A helical protein surface that mixes exposed hydrocarbon with charged side chains poses a double problem: a binder must cover the nonpolar parts while leaving partners for the polar groups it takes out of water. The target here, a NifU family protein from a Chlorobiota bacterium, offered such a surface to an antibody Fv.

Target sequence: MNNDNVIERIQSILSQIRPTLKKDGGDIEFVRYEEDIGVVEVRFLGQCAQCPMQLMTLRAGVERWLLAGIPSLKRIEAVR

Starting heavy and light chains: VH: EVQLVESGGGLVQPGGSLRLSCAASGFTLRNTPMSWVRQAPGKGLEWVATIFTDEDDKYYLDSVKGRFTISRDSSKNTLYLQMNSLRAEDTAVYYCAPGTAREDDYWGQGTLVTVSS VL: DIQMTQSPSSLSASVGDRVTITCKASQNILELLAWYQQKPGKAPKTLIYLASNLQTGVPSRFSGSGSGTDFTLTISSLQPEDFATYFCLQELSGSPTFGQGTKVEIK

Backbone model:
């Protein structure tokens, strides 16, 4: 799978998750894909950062979905 | 070939402690989310804990929070579950498994923990 | 917590039958559902991930469908080696939860 196809799939998965995040006043954006190490950088936005328990739960679900949907990924990284 | 081997189970009294180990081979444990899943005799499956590749990113079943600690030692390619303040309802076979369902996932064969007086 | 309810709890079927097992989530879990098979005395084995993706080495008679709250595992033509207990698992939350299981028995 080439780099553009992986990024397209990441964006597709994120677009499906985004409505759930927006219900709680949050959002998520794709930052970059580091193909050689299998890392996706994402940024969590909005008010969910004020509740650490909710942020941890949202991160777990996002990471599980991305890892399951994209075999080349090893982890996500939440950046600021 | 991927292999997960659990050990450290046994008979322990209520209030006691055990540490379970899961030795991994055929892949690098540090790069993979890992979970413990348990099954009481004759019962269904119950997720217990997950650790992601970020060592601070840990999640626990509510009934074990504060009593169980999931960890890994990357130098030994081994996952751990430290179980303190054990109760009778913790009696189960404990499986080591990947933290998310993916292509090519494998489970260990389990280790039995019996908590009884 | 997200509750997963499987139906039926058990069923008896003959070799060659079409078998359908359902799983309902108490809230939207998108497509983050996996199906597992467990034979007596053995560890569980992944059949399906992301609701519909067949795990490597799983026969094509197994299929999964659904999204949101309603999910189905189908065995199109039951074989002798398919007599086992089947579990669904939601993975959307930080605390994944299994359904209670469905035991598939011969006759």
């Amino acid at each position: 799978m080439n780099n553009d196809n992986v990024i397209e799939r990441i964006q597709s998965i994120l677009s499906q998750i985004r409505p759930t995040l927006k219900k709680d006043g949050g959002d998520i954006e794709f930052v970059r894909y580091e193909e050689d190490i299998g890392v996706v950088e994402v940024r969590f936005l909005g008010q969910c950062a004020q509740c650490p328990m909710q942020l941890m739960t949202l991160r777990a679900g996002v990471e599980r979905w991305l890892l399951a949907g994209i075999p080349s990924l090893k982890r996500i990284e939440a950046v600021r | 070939e991927v292999q997960l081997v659990e050990s450290g189970g046994g008979l322990v009294q209520p209030g006691g402690s055990l540490r379970l180990s899961c030795a991994a081979s055929g892949f690098t444990l540090r790069n993979t989310p890992m979970s413990w899943v348990r099954q009481a005799p004759g019962k269904g499956l119950e997720w217990v804990a997950t650790i992601f590749t970020d060592e601070d990113d840990k999640y626990y079943l509510d009934s074990v929070k504060g009593r169980f600690t999931i960890s890994r030692d990357s130098s030994k390619n081994t996952l751990y579950l430290q179980m303190n303040s054990l109760r009778a309802e913790d009696t189960a076979v404990y499986y080591c498994a990947p933290g998310t369902a993916r292509e090519d996932d494998y489970w260990g064969q389990g280790t039995l923990v019996t908590v009884s007086s | 917590d997200i509750q997963m309810t499987q139906s039926p709890s058990s069923l008896s079927a003959s070799v060659g039958d079409r078998v359908t097992i359902t799983c309902k989530a108490s809230q939207n879990i998108l497509e983050l559902l996996a199906w597992y098979q467990q034979k007596p005395g053995k560890a569980p084995k992944t059949l399906i991930y992301l609701a519909s993706n067949l795990q490597t080495g799983v026969p094509s008679r197994f299929s999964g469908s659904g999204s949101g709250t309603d999910f189905t595992l189908t065995i199109s033509s039951l074989q002798p080696e398919d007599f086992a207990t089947y579990f669904c698992l939601q993975e959307l939350s930080g605390s994944p939860t299994f359904g209670q299981g469905t035991k598939v028995e011969i006759k």

All structures and binding changes were computed, reflecting how a structure prediction model judged each variant's interface, and none was measured. Numbering runs sequentially along each chain, not by an antibody scheme. Binder residues are marked heavy or light, and each step was compared with the parent sequence, the best design up to that point.

## Step 1: heavy F52L+A101I

This pair was expected to make a much weaker binder. Heavy F52, in CDR-H2, had lain against target A60, E63 and R64, while heavy A101 only grazed target A68. The variant could not be placed reliably, so lost aromatic surface and added CDR-H3 bulk both remained possible causes.

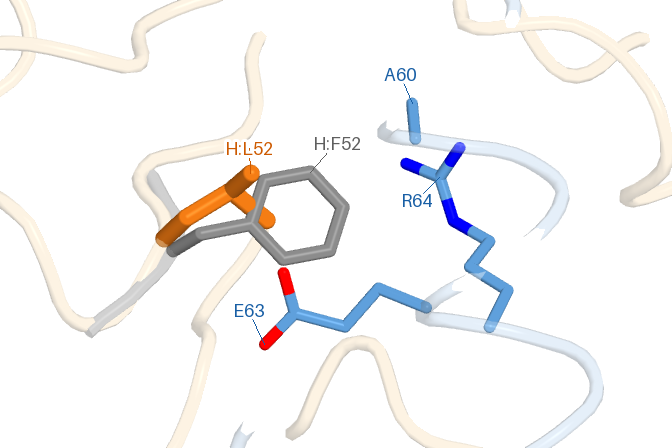
Heavy F52L overlaid on the parent pose by target A60, E63 and R64, with the old side chain gray, the new one orange and target residues blue. Throughout, dashed lines are the polar contacts of just the one model drawn; the description keeps to bonds found in a majority of the models.

## Step 2: light E91S+S93H

These CDR-L3 substitutions were expected to hurt badly. Light E91 had rested against target R64, and the backbone of light S93 had hydrogen-bonded to it. No dependable complex emerged; removing an acid beside arginine or introducing a bulky ring may have been responsible.

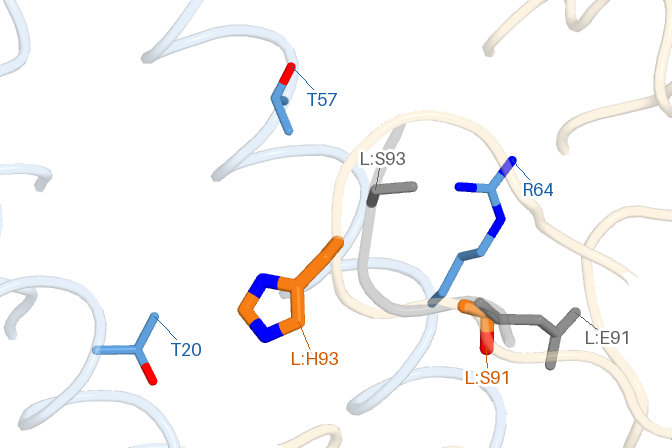
Light E91S+S93H overlaid on the parent pose near target T20, T57 and R64.

## Step 3: heavy F52N, light L30K

A far weaker binder was expected from this combination. Besides the ring at heavy 52, it removed a CDR-L1 leucine that covered target I17 and W65. The binding mode became uncertain, plausibly because polar groups replaced hydrocarbon at both contacts.

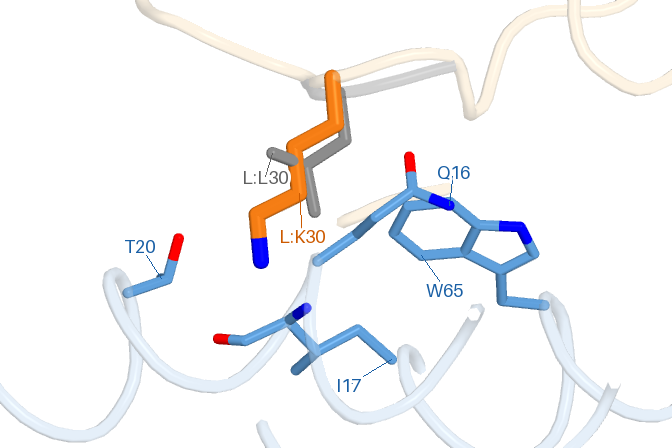
Light L30K overlaid on the parent pose near target Q16, I17, T20 and W65.

## Step 4: heavy G99T, light S93N

Together these were expected to hurt severely. Both original residues had hydrogen-bonded to target R64 through their backbones. Such bonds depend on loop shape, which a branched residue replacing glycine can alter, although no trustworthy structure was available to show this.

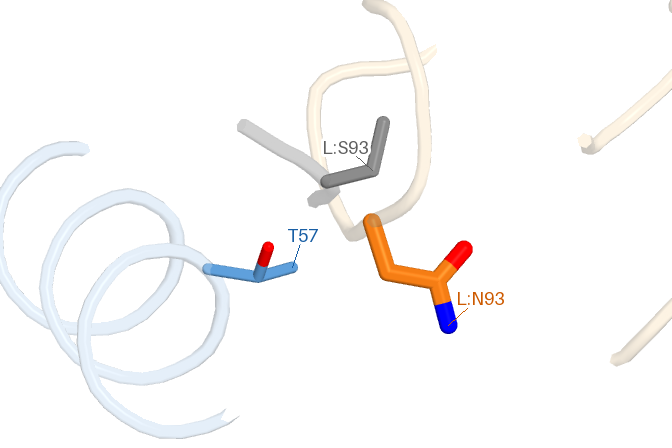
Light S93N overlaid on the parent pose near target T57.

## Step 5: heavy A101G, light P96A

This variant was expected to bind much more weakly. Light P96 had touched target R64, whereas heavy A101 made little contact. Both substitutions give the backbone more freedom, so looser CDR3 loops might explain why no convincing arrangement was found.

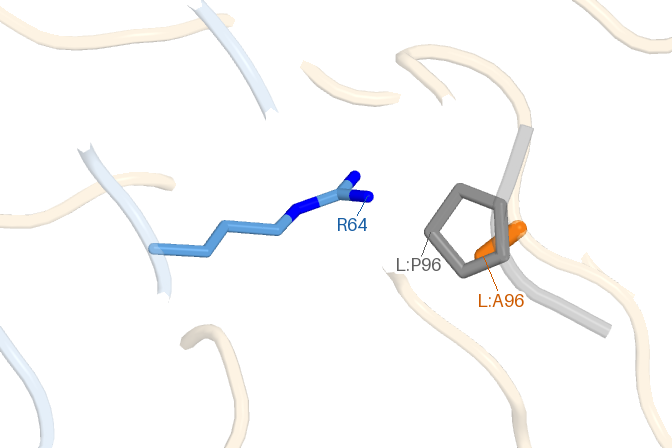
Light P96A near target R64.

## Step 6: heavy R102Y, light G94R

The expected result was a far weaker binder, without a credible placement. Heavy R102 had hydrogen-bonded to the backbone of target L67, I70, P71 and L73, around a helix end, a network tyrosine could hardly reproduce. Light G94R also put a large cation where glycine had skimmed target T57, A60 and R64.

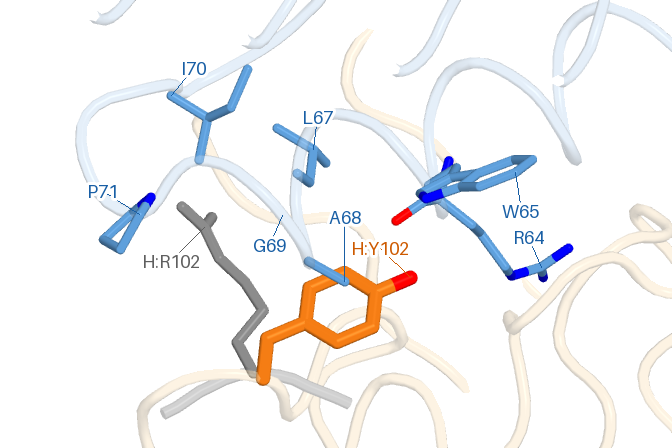
Heavy R102Y overlaid on the parent pose near target R64, W65 and L67 through P71.

## Step 7: heavy T53S, light L30I

These substitutions were expected to leave binding about unchanged. Heavy S53 kept the contact with target R75 and added a hydrogen bond to the backbone of target K74. Light I30 still met target W65 but lost I17. Gain and loss may have offset each other, and the starting design remained the parent sequence.

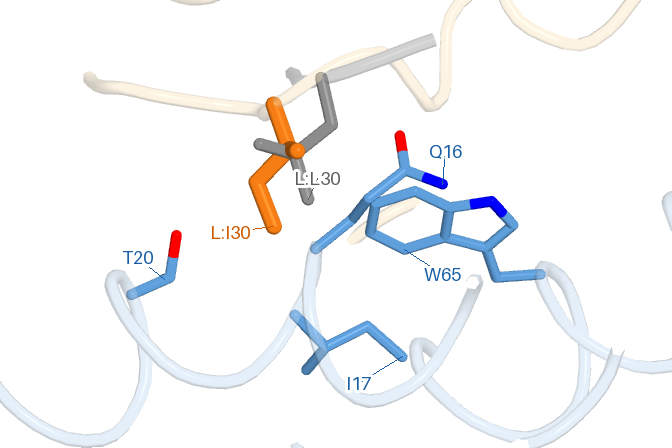
Light L30I near target Q16, I17, T20 and W65.

## Step 8: heavy F52D+T100P

This pair was expected to hurt greatly. Heavy T100 had touched target R64 and L67 and hydrogen-bonded to the R64 backbone. Proline lacks its hydroxyl and constrains the loop, while aspartate at heavy 52 would bring negative charge toward target E63. With the complex unresolved, neither explanation could be singled out.

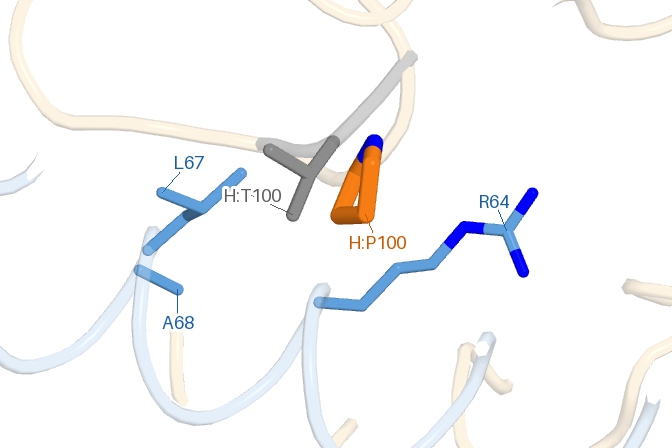
Heavy T100P overlaid on the parent pose near target R64, L67 and A68.

## Step 9: heavy F52Y, light E31G

Here the design was expected to be a much weaker binder. Tyrosine retained the ring that had met target A60, E63 and R64, adding only a hydroxyl, and light E31 had merely brushed target Q16 and W65. These contacts did not explain the loss of a reliable pose.

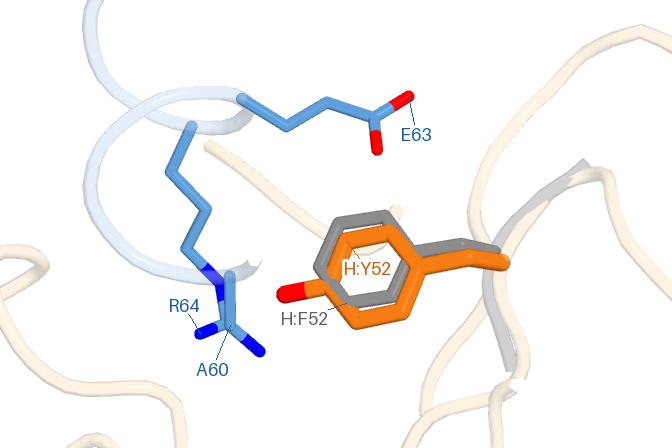
Heavy F52Y overlaid on the parent pose near target A60, E63 and R64.

## Step 10: heavy F52M, light S93T

This variant was expected to be a stronger binder, and it became the parent sequence. Heavy M52 kept contact with target A60 and E63 but released R64, while light T93 preserved the backbone hydrogen bond to R64.

The surroundings shifted too. Heavy T53 gained backbone and side-chain hydrogen bonds to target E63, and heavy R102 reached target A68. Heavy T50 and T100 lost their hydrogen bonds to target R64, and heavy D57 lost its salt bridge to target R59. Flexible, unbranched methionine may have let CDR-H2 settle differently, but light S93T could equally have contributed.

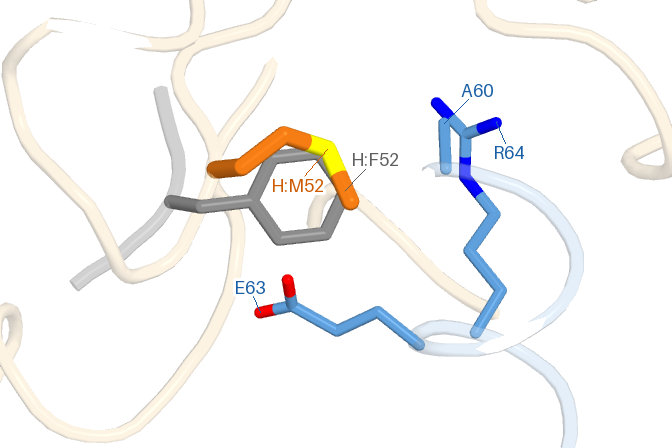
Heavy F52M near target A60, E63 and R64.

## Step 11: heavy N31S+T100V, light L32V+T93N

This set was expected to hurt considerably. Heavy S31 largely withdrew from target K74, and light V32 kept target W65 but lost G61. Heavy V100 added target L67 to its R64 contact; light N93 met target T57 and retained its backbone bond to R64.

Heavy T50 and D57 regained their earlier polar contacts, but backbone bonds from heavy T53 to target E63 and light E91 to target R64 disappeared, as did the contact of heavy R102 with target A68. Close fit may have mattered more than the recovered salt bridge.

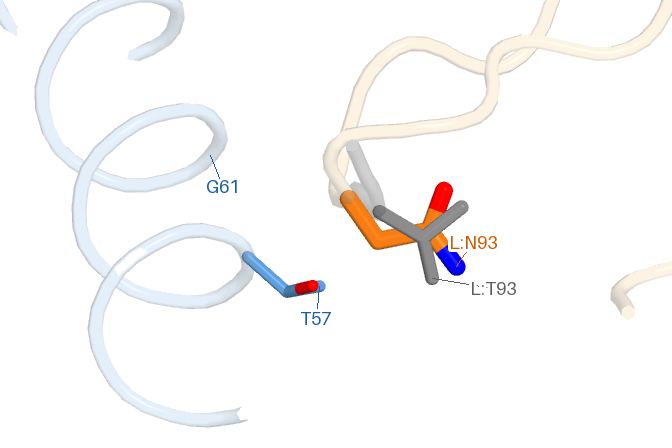
Light T93N near target T57 and G61.

## Step 12: heavy T50W+R102I

A much weaker binder was expected, and its position on the target was uncertain. Heavy T50 had been at the fringe of target R64, where tryptophan might not fit. Isoleucine at heavy 102 could offer hydrocarbon to target L67 and A68, but could not replace arginine's hydrogen bond to the L67 backbone.

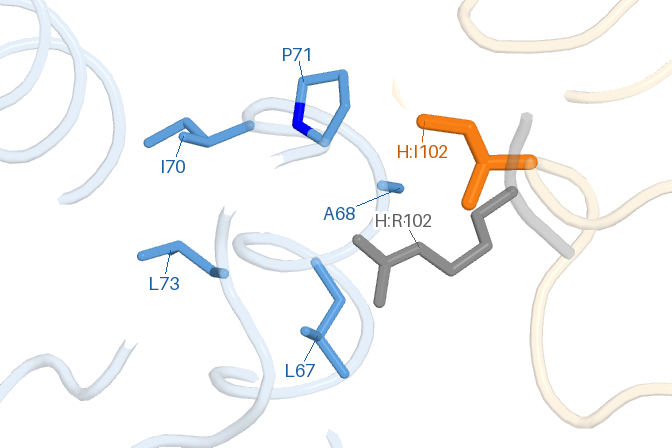
Heavy R102I near target L67, A68, I70, P71 and L73.

## Step 13: heavy T50W, light L30R

This pairing was likewise expected to hurt badly. It repeated the bulky heavy substitution and put a charge where light L30 had covered target I17 and W65. No firm complex formed in the model, and crowding could not be separated from a polarity mismatch.

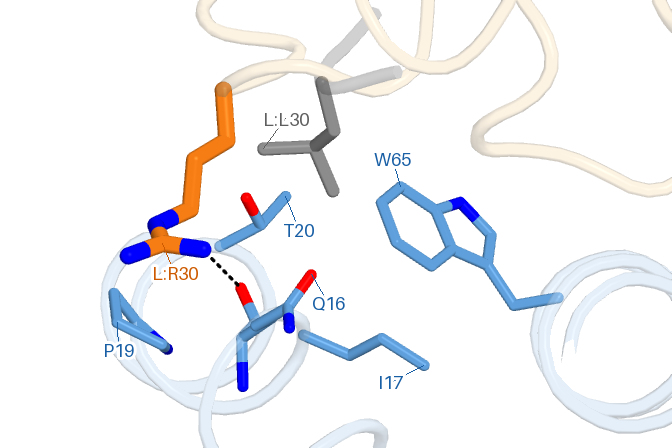
Light L30R near target Q16, I17, P19, T20 and W65.

## Step 14: heavy Y59F+G99S+R102L, light L30I

These changes were expected to give a far weaker binder. Heavy Y59F and R102L removed groups that had hydrogen-bonded to the backbone of target M56 and L67, respectively, while heavy G99S risked disturbing a backbone bond to target R64. No reliable structure resulted, and the earlier tolerance of light L30I pointed toward the heavy substitutions.

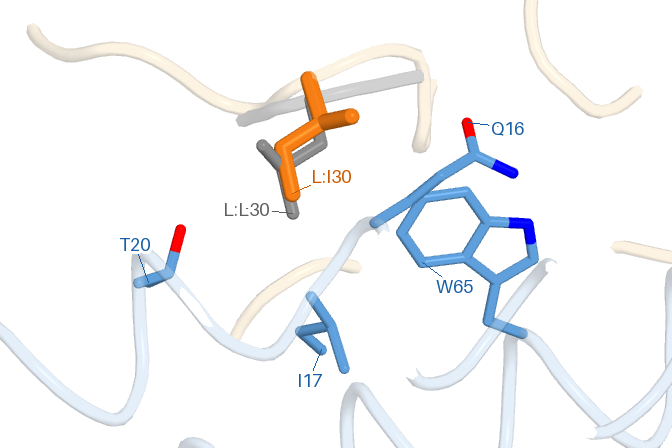
Light L30I overlaid on the parent pose near target Q16, I17, T20 and W65.

## Step 15: light Y49R+L50R

The adjacent arginines were expected to hurt severely. Light L50, in CDR-L2, had covered target W65 and A68, with framework residue light Y49 just reaching A68. Crowding positive charges against this nonpolar patch may explain the absence of a convincing binding mode.

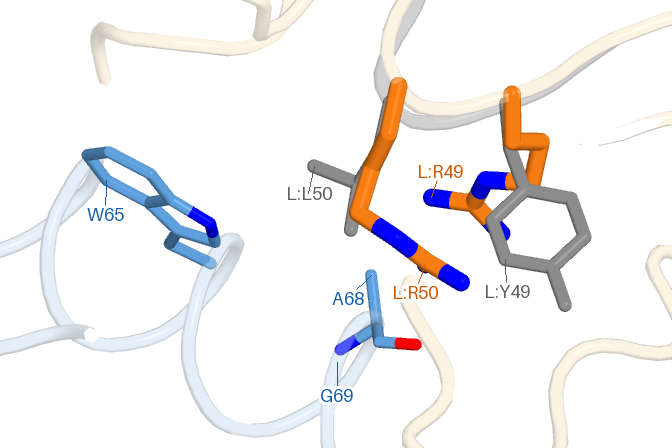
Light Y49R+L50R overlaid on the parent pose near target W65, A68 and G69.

## Step 16: heavy N31Q+P33Y+Y59W, light E31F

This variant was expected to be a much weaker binder. Heavy N31, P33 and Y59 had met target K74, L67 and A60, respectively, and light E31 had hydrogen-bonded to target W65. Every replacement was larger, and heavy Y59W also removed the hydroxyl serving target M56. Overcrowding was plausible, though the complex could not be modelled with assurance.

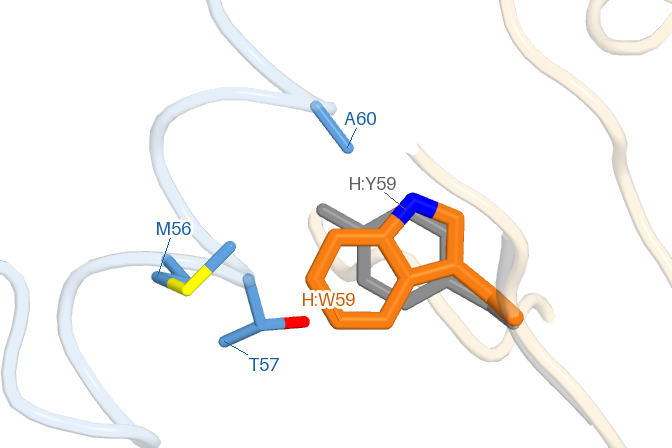
Heavy Y59W overlaid on the parent pose near target M56, T57 and A60.

## Step 17: light E31H+G94A

These substitutions were expected to hurt greatly, leaving the pose in doubt. Light E31 had touched and hydrogen-bonded to target W65, and the backbone of light G94 had bonded to target T57. Even a methyl group might disrupt so close an approach, but the histidine could also have been at fault.

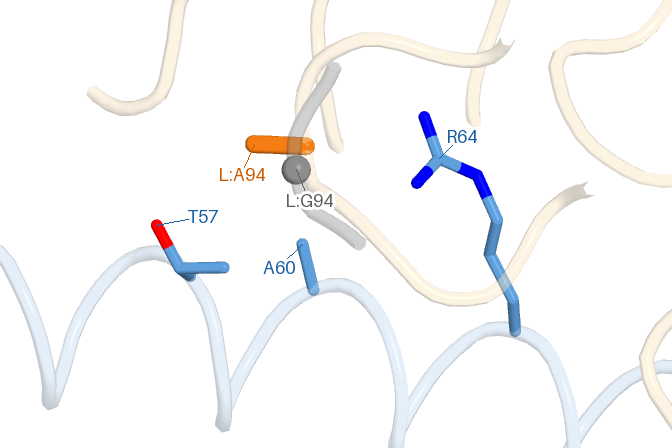
Light G94A near target T57, A60 and R64.

## Step 18: heavy R30S+T100V, light L30I+E31I

This combination was expected to be a stronger binder and was kept. Light I30 maintained contact with target I17 and W65, and light I31 lay against W65 without glutamate's hydrogen bond. Heavy V100 stayed against target R64, while heavy 30 had no persistent target contact before or after.

Exchanging a charge for hydrocarbon beside the tryptophan may have helped, though no substitution was isolated. Heavy T100V had also appeared in step 11, a reminder that a poor combination need not condemn each member.

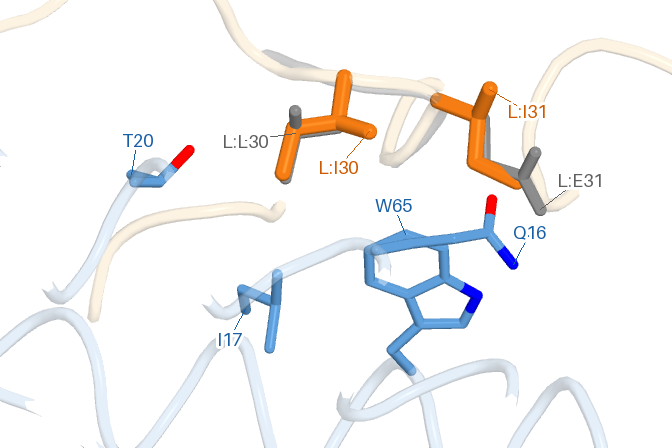
Light L30I+E31I near target Q16, I17, T20 and W65.

## What the predictions favored

The best design came from step 18 and carried heavy R30S+F52M+T100V and light L30I+E31I+S93T. It was expected to be a far stronger binder than the start, although its predicted interface was only moderately confident.

Final heavy and light chains: VH: EVQLVESGGGLVQPGGSLRLSCAASGFTLSNTPMSWVRQAPGKGLEWVATIMTDEDDKYYLDSVKGRFTISRDSSKNTLYLQMNSLRAEDTAVYYCAPGVAREDDYWGQGTLVTVSS VL: DIQMTQSPSSLSASVGDRVTITCKASQNIIILLAWYQQKPGKAPKTLIYLASNLQTGVPSRFSGSGSGTDFTLTISSLQPEDFATYFCLQELTGSPTFGQGTKVEIK

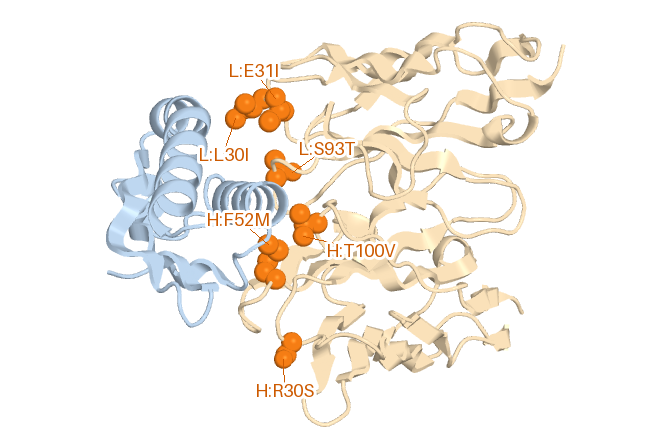
The whole final complex, with the target pale blue, the binder pale orange and side chains differing from the start as orange spheres.

The predictions favored aliphatic side chains at light 30, 31, 32 and 50, covering target W65 and neighboring I17 and A68. Target R64 was held by backbone hydrogen bonds from heavy G99 and light E91 and T93, flanked by compact heavy V100 and light P96. Methionine at heavy 52 suited target A60 and E63, with heavy T53 supplying hydrogen bonds to E63. The favored designs also kept the heavy Y59 hydroxyl for the target M56 backbone, light G94 close to target T57, and arginine at heavy 102.

The predictions disfavored combinations that put positive charge at light 30 or 50, added large rings at heavy 33, 50 or 59, or replaced heavy G99, heavy R102 or light G94. Since substitutions always came in groups, these preferences remained inferences: cover the tryptophan with hydrocarbon, and preserve the loop shapes that offer backbone partners to target R64.